# An antibody Fv against an Enterococcus bacteriocin immunity protein

The site on this Enterococcus bacteriocin immunity protein poses a mixed chemical problem. Helical stretches place leucines among charged and polar side chains, and the loop between them exposes backbone groups that need hydrogen bonds from either water or a partner. A binder has to cover the nonpolar surface without leaving the neighbouring polar groups buried and unsatisfied.

Target sequence: MSDLKWYAGGAERKKEAMKLIESLMAELPNEAHLEPLRKMLVSYHEELMKEQSAIPYILSRFNIEVSKVLLDHGITLSEKPAEQLKELSRLSNIRYGY

Starting Fv: VH: QVQLQESGPGLVKPSETLSLTCTVSGFSISFQLWHWVRQAPGKGLEWLGVILNPGATKYNTPFTSRLTISVDTSKNQFSLKLSSVTAADTAVYYCAREEDKYLAHWGQGTLVTVSS VL: EIVLTQSPDFQSVTPKEKVTITCRASQSIGSELHWYQQKPDQSPKLLIKHASTLQSGIPSRFSGSGSGTDFTLTINSLEAEDAATYYCQQALEMLITFGQGTKLEIK

Here is the predicted structure of the unmutated complex.
């Protein structure tokens, strides 16, 4: 039982991550200053869909890069998009077992 | 709606570490840009640094060796530690929330005096 | 580092006068220049964002203009309550800097 969640979570983790990214893109205003974030979200959605790398690795890179994009571009999110990113970050952390 | 309040000791001895906490209410701290700014008596505003998440920080160049900004999401707080303080670090310290590269919400500020 | 230089450092002004404060950036920052008012013993308060956009709740006698390296804050009919120190601020390249401040006093 200890390994079931860890090994069985890849496809479920992918499905949930893609839903969160889609929801986040739908919540973002159509404003030019958000373009760096929007491009990053599209790129990771495609990478998750193609699954040419392991899902946990893709999500780990996503968490690092989204933080960098928000910080480097001074992007401020309203409360709902910020909660969606928090949920996305939890997917990466909980599923690793570390 | 968002409210920020600085707290911490008002007196710190030279060579010790200045430690402050900003309590955020009315807004979740996660994935927002939180700043520390200070103002020495009779002087201008000096930006210290910003935090988004653990490991996502940026510090003003003179402070990179002495400054640590951290966040505690369970308490909805972020903190500042400035090591090896001198009298030059005596100032009012403000926490603030960024919106689109400007600081729209500020705490009331807290004076920290570095003195023997 | 982008240096913001304000002028003047200090100005003694008469109520009802038009007051002009300038901020010069050491390199082009587009329109990404913001203005704050700080009254004695208070936190700074945002007045103008993005060079010319008035913050909600700020009186219309305040206005901002400029782009590139040269920016201006204007108070079109000074009120006694406008006695304060004014700061410009930028955040290009993710580093925030403030101008040195301009203190306005009422005669």
């Amino acid at each position: 039982m200890s390994d079931l969640k860890w090994y069985a979570g890849g496809a479920e983790r992918k499905k949930e991550a893609m839903k969160l990214i889609e929801s986040l893109m739908a919540e973002l205003p159509n404003e030019a200053h958000l373009e760096p974030l929007r491009k990053m979200l599209v790129s990771y959605h495609e990478e998750l869909m193609k699954e040419q790398s392991a899902i946990p690795y893709i999500l780990s890179r996503f968490n690092i890069e989204v933080s960098k994009v928000l910080l480097d571009h001074g992007i401020t999110l309203s409360e709902k998009p910020a909660e969606q990113l928090k949920e996305l970050s939890r997917l990466s952390n909980i599923r690793y077992g570390y | 709606q968002v409210q920020l309040q600085e707290s911490g000791p008002g007196l710190v001895k030279p060579s010790e570490t200045l430690s402050l906490t900003c309590t955020v209410s009315g807004f979740s701290i996660s994935f927002q840009l939180w700043h520390w700014v200070r103002q020495a008596p009779g002087k201008g505003l000096e930006w210290l640094g910003v935090i988004l998440n653990p490991g996502a920080t940026k510090y003003n160049t003179p402070f990179t060796s002495r400054l640590t900004i951290s966040v505690d999401t369970s308490k909805n707080q972020f903190s500042l530690k400035l090591s090896s303080v001198t009298a030059a670090d005596t100032a009012v310290y403000y926490c603030a929330r960024e919106e689109d590269k400007y600081l729209a919400h500020w705490g009331q500020g807290t004076l920290v005096t570095v003195s023997s | 580092e982008i240096v913001l230089t304000q002028s003047p450092d200090f100005q003694s002004v008469t109520p009802k006068e038009k007051v002009t404060i300038t901020c010069r950036a050491s390199q082009s920052i587009g329109s990404e220049l913001h203005w704050y008012q700080q009254k004695p013993d208070q936190s700074p308060k945002l007045l103008i964002k993005h060079a010319s956009t008035l913050q909600s709740g700020i009186p219309s006698r305040f206005s901002g203009s400029g782009s590139g390296t040269d920016f201006t804050l204007t108070i079109n009919s000074l009120e006694a309550e406008d006695a304060a120190t004014y700061y410009c601020q930028q955040a290009l390249e993710m580093l925030i800097t403030f101008g040195q401040g301009t203190k306005l006093e009422i005669k």

All structures and binding effects here come from calculation, and only experiments could confirm them. Binder residues are labelled VH or VL and numbered sequentially along each chain, not by an antibody scheme.

In the starting model, CDR-H1 lies against target L85, K86 and S89 and reaches to L71, G74 and L77. CDR-H2 meets target S67, L70 and L71, while CDR-H3 follows the loop at G74 and T76. VL M94 also touches target G74. Each variant is made from, and compared with, the incumbent, meaning the best design so far.

## CDR-H1 and CDR-H3 along the target loop

The first variant combines VH F27Y and L33S in CDR-H1, and the predicted effect is strongly negative. In the incumbent, VH F27 grazes target L77 and E79, and VH L33 rests on target L71 and G74. The variant yields no reliable pose. Serine would remove nonpolar surface and tyrosine would add a hydroxyl, but this pair cannot separate their effects.

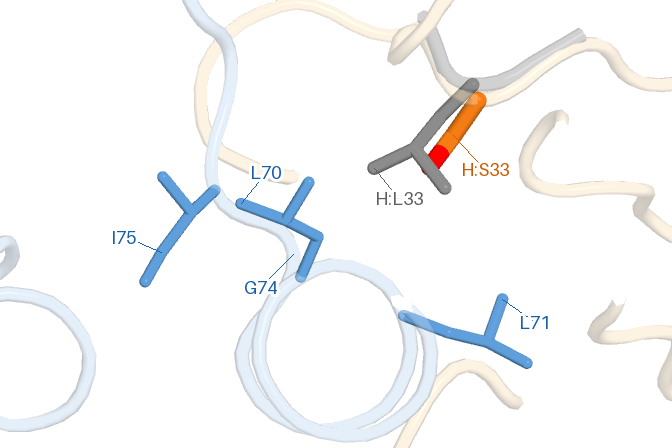
VH L33S is laid onto the earlier design's pose beside target L70, L71, G74 and I75, with the old side chain gray, the new one orange and target residues blue. The close-ups each come from a single predicted structure, whose polar contacts are dashed; the discussion ignores those that don't recur across predictions.

Pairing VH Q32G in CDR-H1 with VH E98Q in CDR-H3 gives a poorer predicted binder. Beforehand, VH Q32 hydrogen-bonds to the backbone of target L77, and the backbone of VH E98 bonds to target T76. The new arrangement is uncertain. Glycine has no side chain to reach the target and may loosen CDR-H1, though either mutation could be responsible.

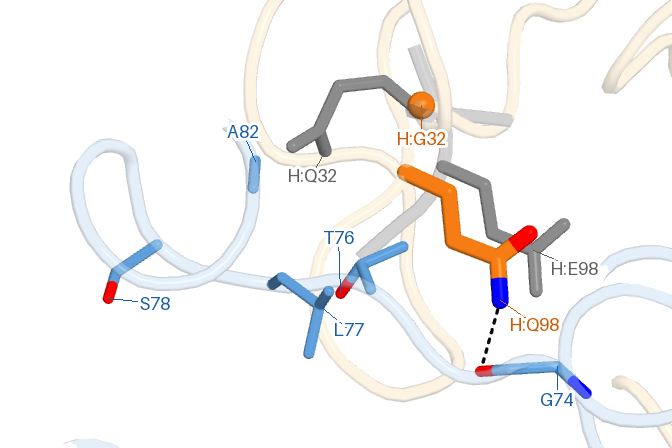
VH Q32G and E98Q are shown with target G74, T76, L77, S78 and A82.

VH E98Q alone is favored by the calculation and becomes the incumbent. The glutamine lies against target T76 in place of the earlier backbone hydrogen bond, and VH K101 gains a bond to the backbone of target H73. A neutral amide may be easier to bury beside this loop than a carboxylate. The result also points to VH Q32G as the liability in the previous pair.

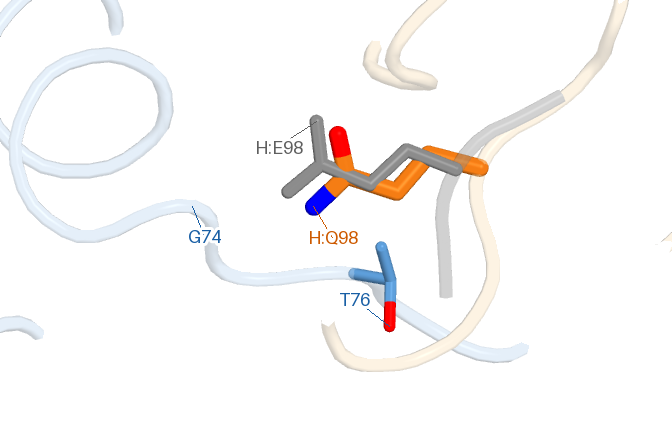
VH E98Q is shown beside target G74 and T76.

VH L33N is predicted to destabilize the complex severely. Leucine covers target L71 and G74, whereas the asparagine variant cannot be placed with confidence. The two side chains are similar in size, so a polar amide is plausibly a poor match for this nonpolar patch, although shape may matter too.

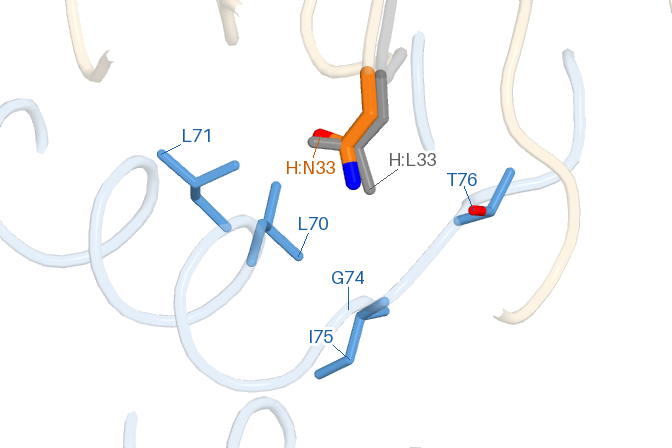
VH L33N appears with target L70, L71, G74, I75 and T76.

## CDR-L3

With VL L95S, the predicted effect is strongly negative. This leucine has no consistent contact with the target, and the variant has no dependable pose, so contacts do not explain the loss. The leucine may support the binding loops or the pairing of VH with VL.

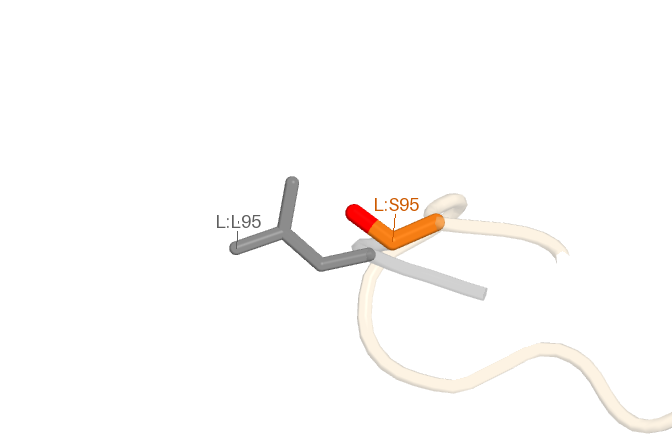
VL L95S is shown with no target residue near enough to draw.

## CDR-H1 and CDR-H3, from target G74 to S89

VH F31I makes a much poorer predicted binder. The incumbent's CDR-H1 phenylalanine spans target L70, L85, K86 and S89, touching both helical stretches. No trustworthy pose emerges with isoleucine. Since it is also hydrophobic, the likely deficit is the reach and flat face of the ring.

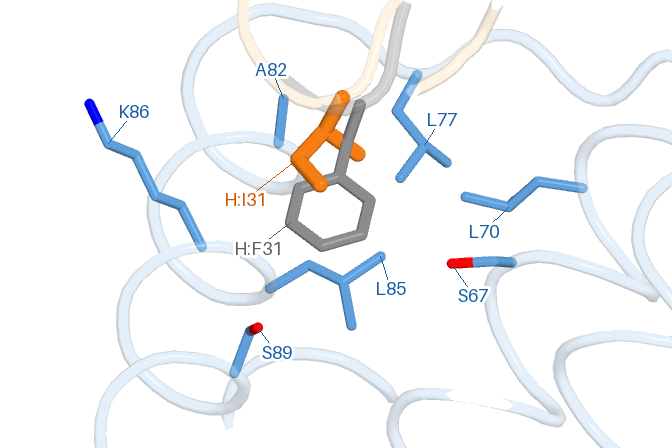
VH F31I is shown among target residues including L70, L85, K86 and S89.

VH F27Y, now on its own, is disfavored by the calculation. Both rings lie against target E79, so the contacts offer no clear reason. The loss is milder than when VH L33S accompanied it, suggesting that the serine contributed to that earlier result, although the incumbent has since changed.

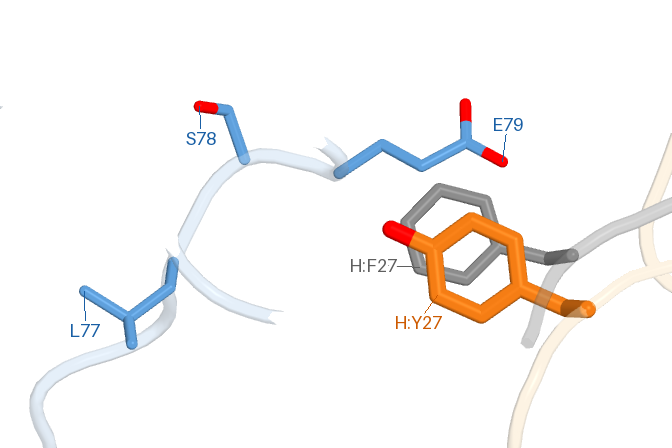
VH F27Y appears beside target L77, S78 and E79.

VH F31Y together with VH E99K is predicted to stabilize the complex, and both join VH E98Q in the incumbent. The tyrosine keeps target L85 and K86 and adds A82, while contacts with L70 and S89 drop away. In CDR-H3, VH position 99 only brushes target T76 with either side chain. Tyrosine preserves the aromatic ring and lysine reverses a charge, but neither can take the credit alone.

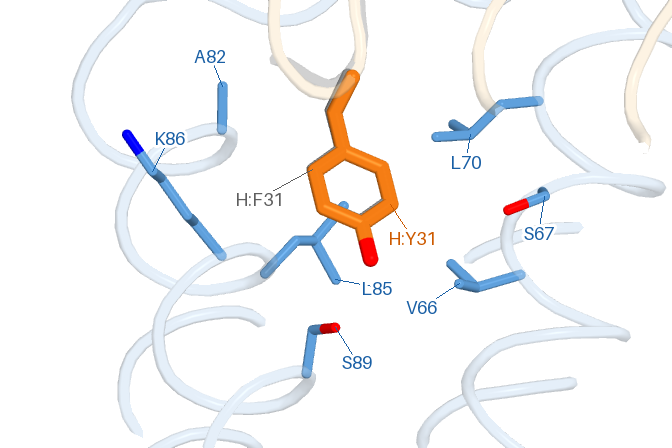
VH F31Y is shown with target residues including L70, A82, L85, K86 and S89.

The combination of VH F27E and D100S is predicted to be harmful. VH position 27 loses its contact with target E79, while serine at VH position 100 keeps the backbone hydrogen bond to target T76. CDR-H2 also adjusts: VH L52 and A56 meet target L71, and the bond to target S67 passes from VH N53 to the backbone of VH P54. Replacing a ring with a carboxylate near target E79 could cost packing and add repulsion, but that mutation is not isolated.

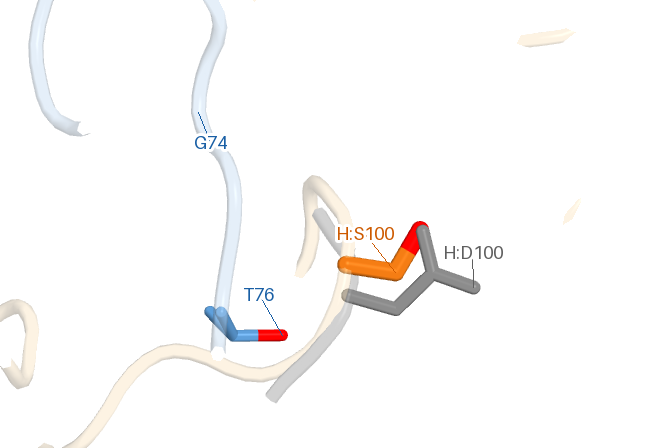
VH D100S is shown next to target G74 and T76.

## Around target L71, H73 and G74

VH K101R in CDR-H3 gives a poorer predicted binder. The incumbent's lysine rests on target G74, whereas arginine hydrogen-bonds to the backbone of target H73. VH S28 gains a bond to target K86, VH L52 reaches target L71, and VH P54 again replaces N53 in bonding to target S67. The added bonds bring no net benefit, perhaps because the slender lysine fits the loop better than a broad guanidinium group.

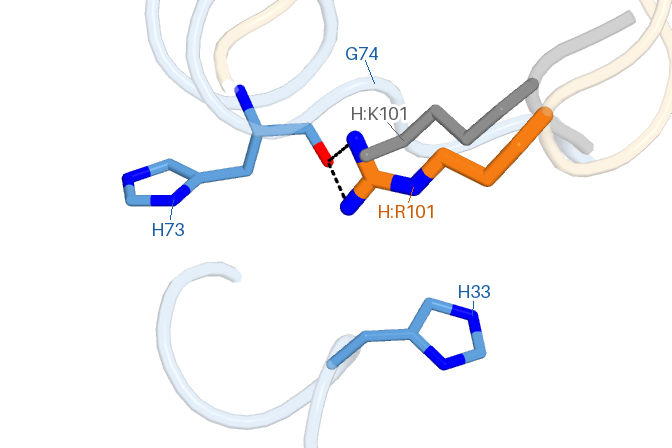
VH K101R appears with target H33, H73 and G74.

For VH A56L in CDR-H2, the predicted effect is negative. Alanine only skims target S67 and L71, while leucine settles against S67. VH K58 also gains contact with target L71 and a salt bridge to target D72. These gains do not explain the outcome, though the extra bulk may disturb how the loop sits on the helix.

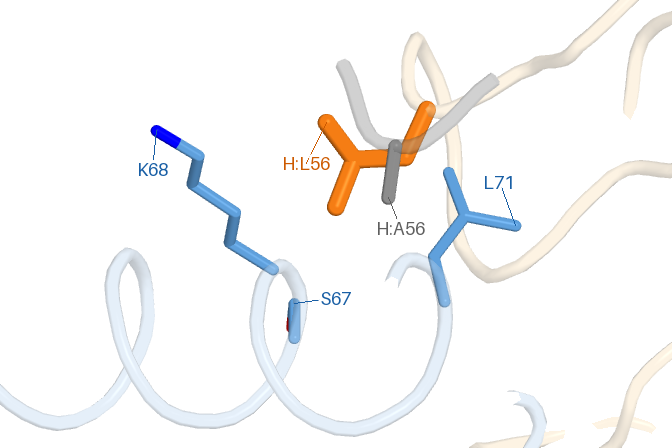
VH A56L is shown beside target S67, K68 and L71.

VH K101F is strongly disfavored by the calculation. Phenylalanine touches target G74 just as lysine does, so that contact cannot account for the difference. Taken with the arginine result, this suggests that the position needs lysine's particular combination of flexibility, narrow shape and charge.

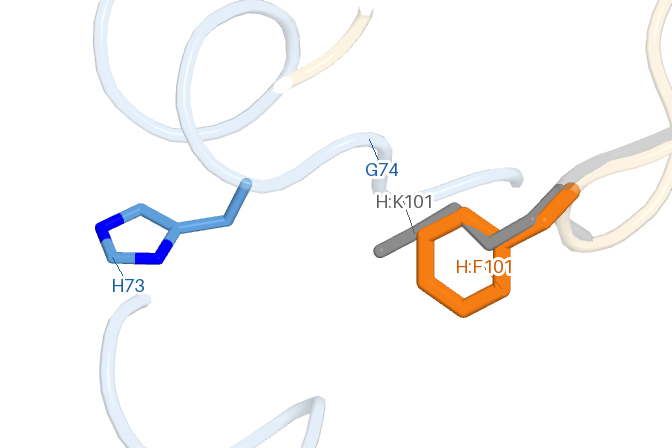
VH K101F is shown with target H73 and G74.

VH L33I is predicted to be very harmful. Isoleucine keeps target G74 but loses L71. Elsewhere, VH Q98 and K101 lose their packing on the target loop and VH N53 loses its bond to target S67, while VH S28, Y31 and L52 gain contacts with target K86, L70 and L71, respectively. Moving the branch closer to the backbone may unsettle neighbouring CDR-H3. Hydrophobicity alone appears insufficient here.

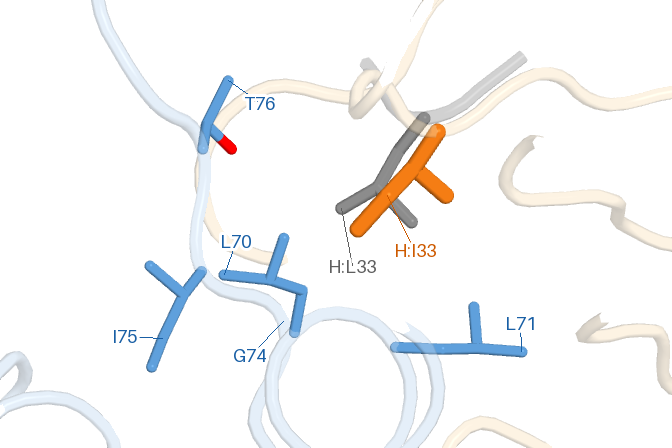
VH L33I appears among target L70, L71, G74, I75 and T76.

## CDR-H1 and the CDR-H3 contact with target T76

Combining VH Y31I with D100T produces a much poorer predicted binder. Isoleucine retains target L85 and K86 but loses A82. Threonine gives up the backbone bond to target T76 and touches target H33. VH K101 leaves target G74, although VH Q98 bonds to that glycine's backbone, and both VH K58 and VL M94 engage target D72. The result is consistent with a need for a ring at VH position 31, but the threonine may share the blame.

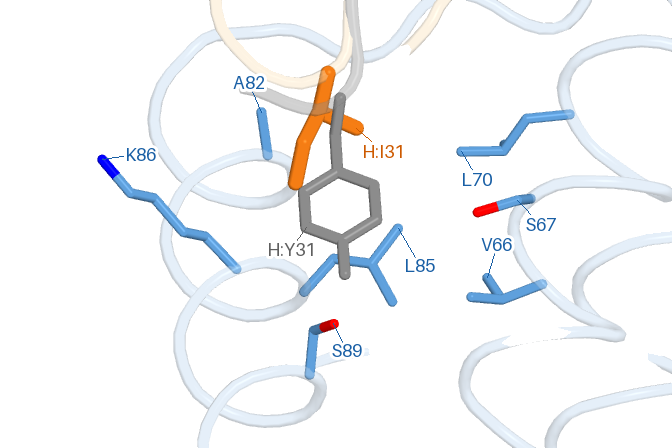
VH Y31I is shown with target residues including A82, L85, K86 and S89.

VH D100Y is predicted to destabilize the complex. Tyrosine preserves the backbone bond to target T76 and reaches target H33, but VH Q98 and K101 lose their packing on target T76 and G74. VH A56 and K58 gain target L71, and the bond to target S67 shifts from VH N53 to P54. The large ring may gain its outlying contact at the expense of CDR-H3's fit along the loop.

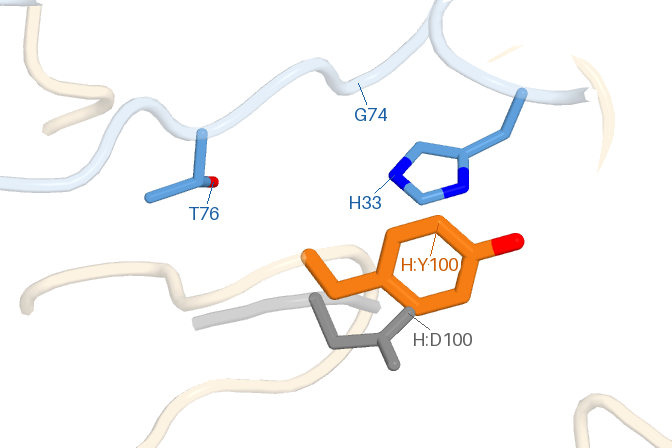
VH D100Y appears beside target H33, G74 and T76.

## CDR-H2 on the target helix

VH L52V is predicted to be helpful and is carried forward. Leucine contacts target S67 and L70, and the smaller valine touches both plus L71. VH Y31 gains target V66 and L70, while VH L33 loses target L71 and VH N53 loses its bond to target S67. A shorter side chain may let the helix settle more snugly against CDR-H2 and the nearby tyrosine.

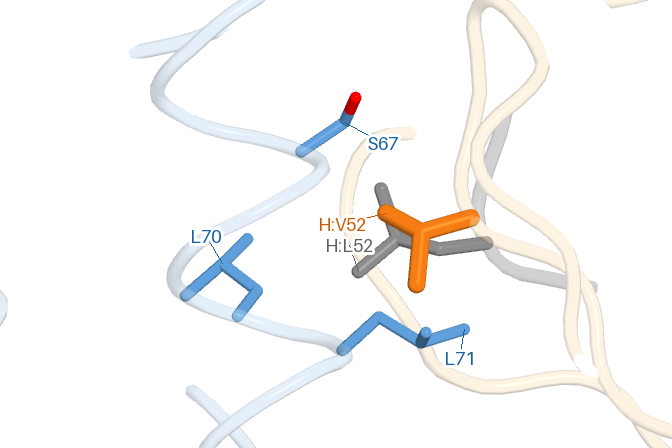
VH L52V is shown with target S67, L70 and L71.

## The whole interface

The best design overall carries VH F31Y, L52V, E98Q and E99K with VL unchanged, and it is a far better predicted binder than the starting Fv.

Final Fv: VH: QVQLQESGPGLVKPSETLSLTCTVSGFSISYQLWHWVRQAPGKGLEWLGVIVNPGATKYNTPFTSRLTISVDTSKNQFSLKLSSVTAADTAVYYCARQKDKYLAHWGQGTLVTVSS VL: EIVLTQSPDFQSVTPKEKVTITCRASQSIGSELHWYQQKPDQSPKLLIKHASTLQSGIPSRFSGSGSGTDFTLTINSLEAEDAATYYCQQALEMLITFGQGTKLEIK

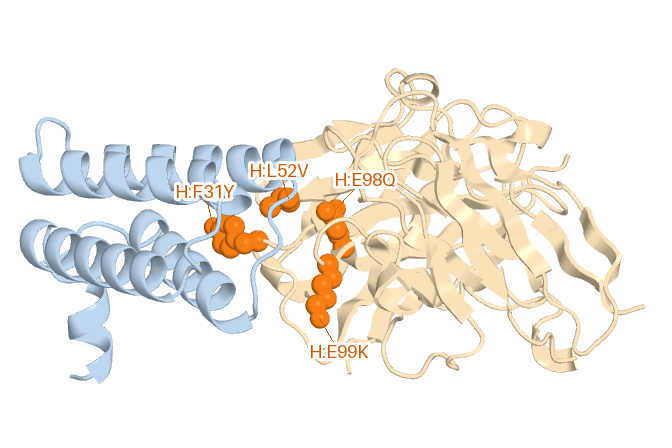
The whole final complex shows the target in pale blue and the binder in pale orange, with side chains that differ from the start as orange spheres.

In this confidently modelled interface, VH makes nearly all the contacts. On the helices, the predictions favor an aromatic ring at VH position 31, where tyrosine spans target V66, L70, L85 and K86 and hydrogen-bonds to S89. They favor compact nonpolar residues, VH V52 and A56, against target S67 and L71, with VH V50 and K58 also covering L71. Phenylalanine is preferred at VH position 27, beside target E79.

Along the target loop, the predictions favor VH L33 and K101 against G74, neutral VH Q98 against T76, and retaining VH Q32 and D100, which hydrogen-bond to L77 and T76. VL M94 adds contact with target G74, and VL L95 appears important despite lacking a steady contact. VH K99 is supported only in combination with Y31.

The calculations argue against removing the ring at VH position 31, placing polar or beta-branched residues at VH position 33, adding bulk at VH positions 56, 100 or 101, and putting serine at VL position 95. They favor side chains that fit the helices and loop together, and an extra hydrogen bond or salt bridge does not by itself make a better predicted binder.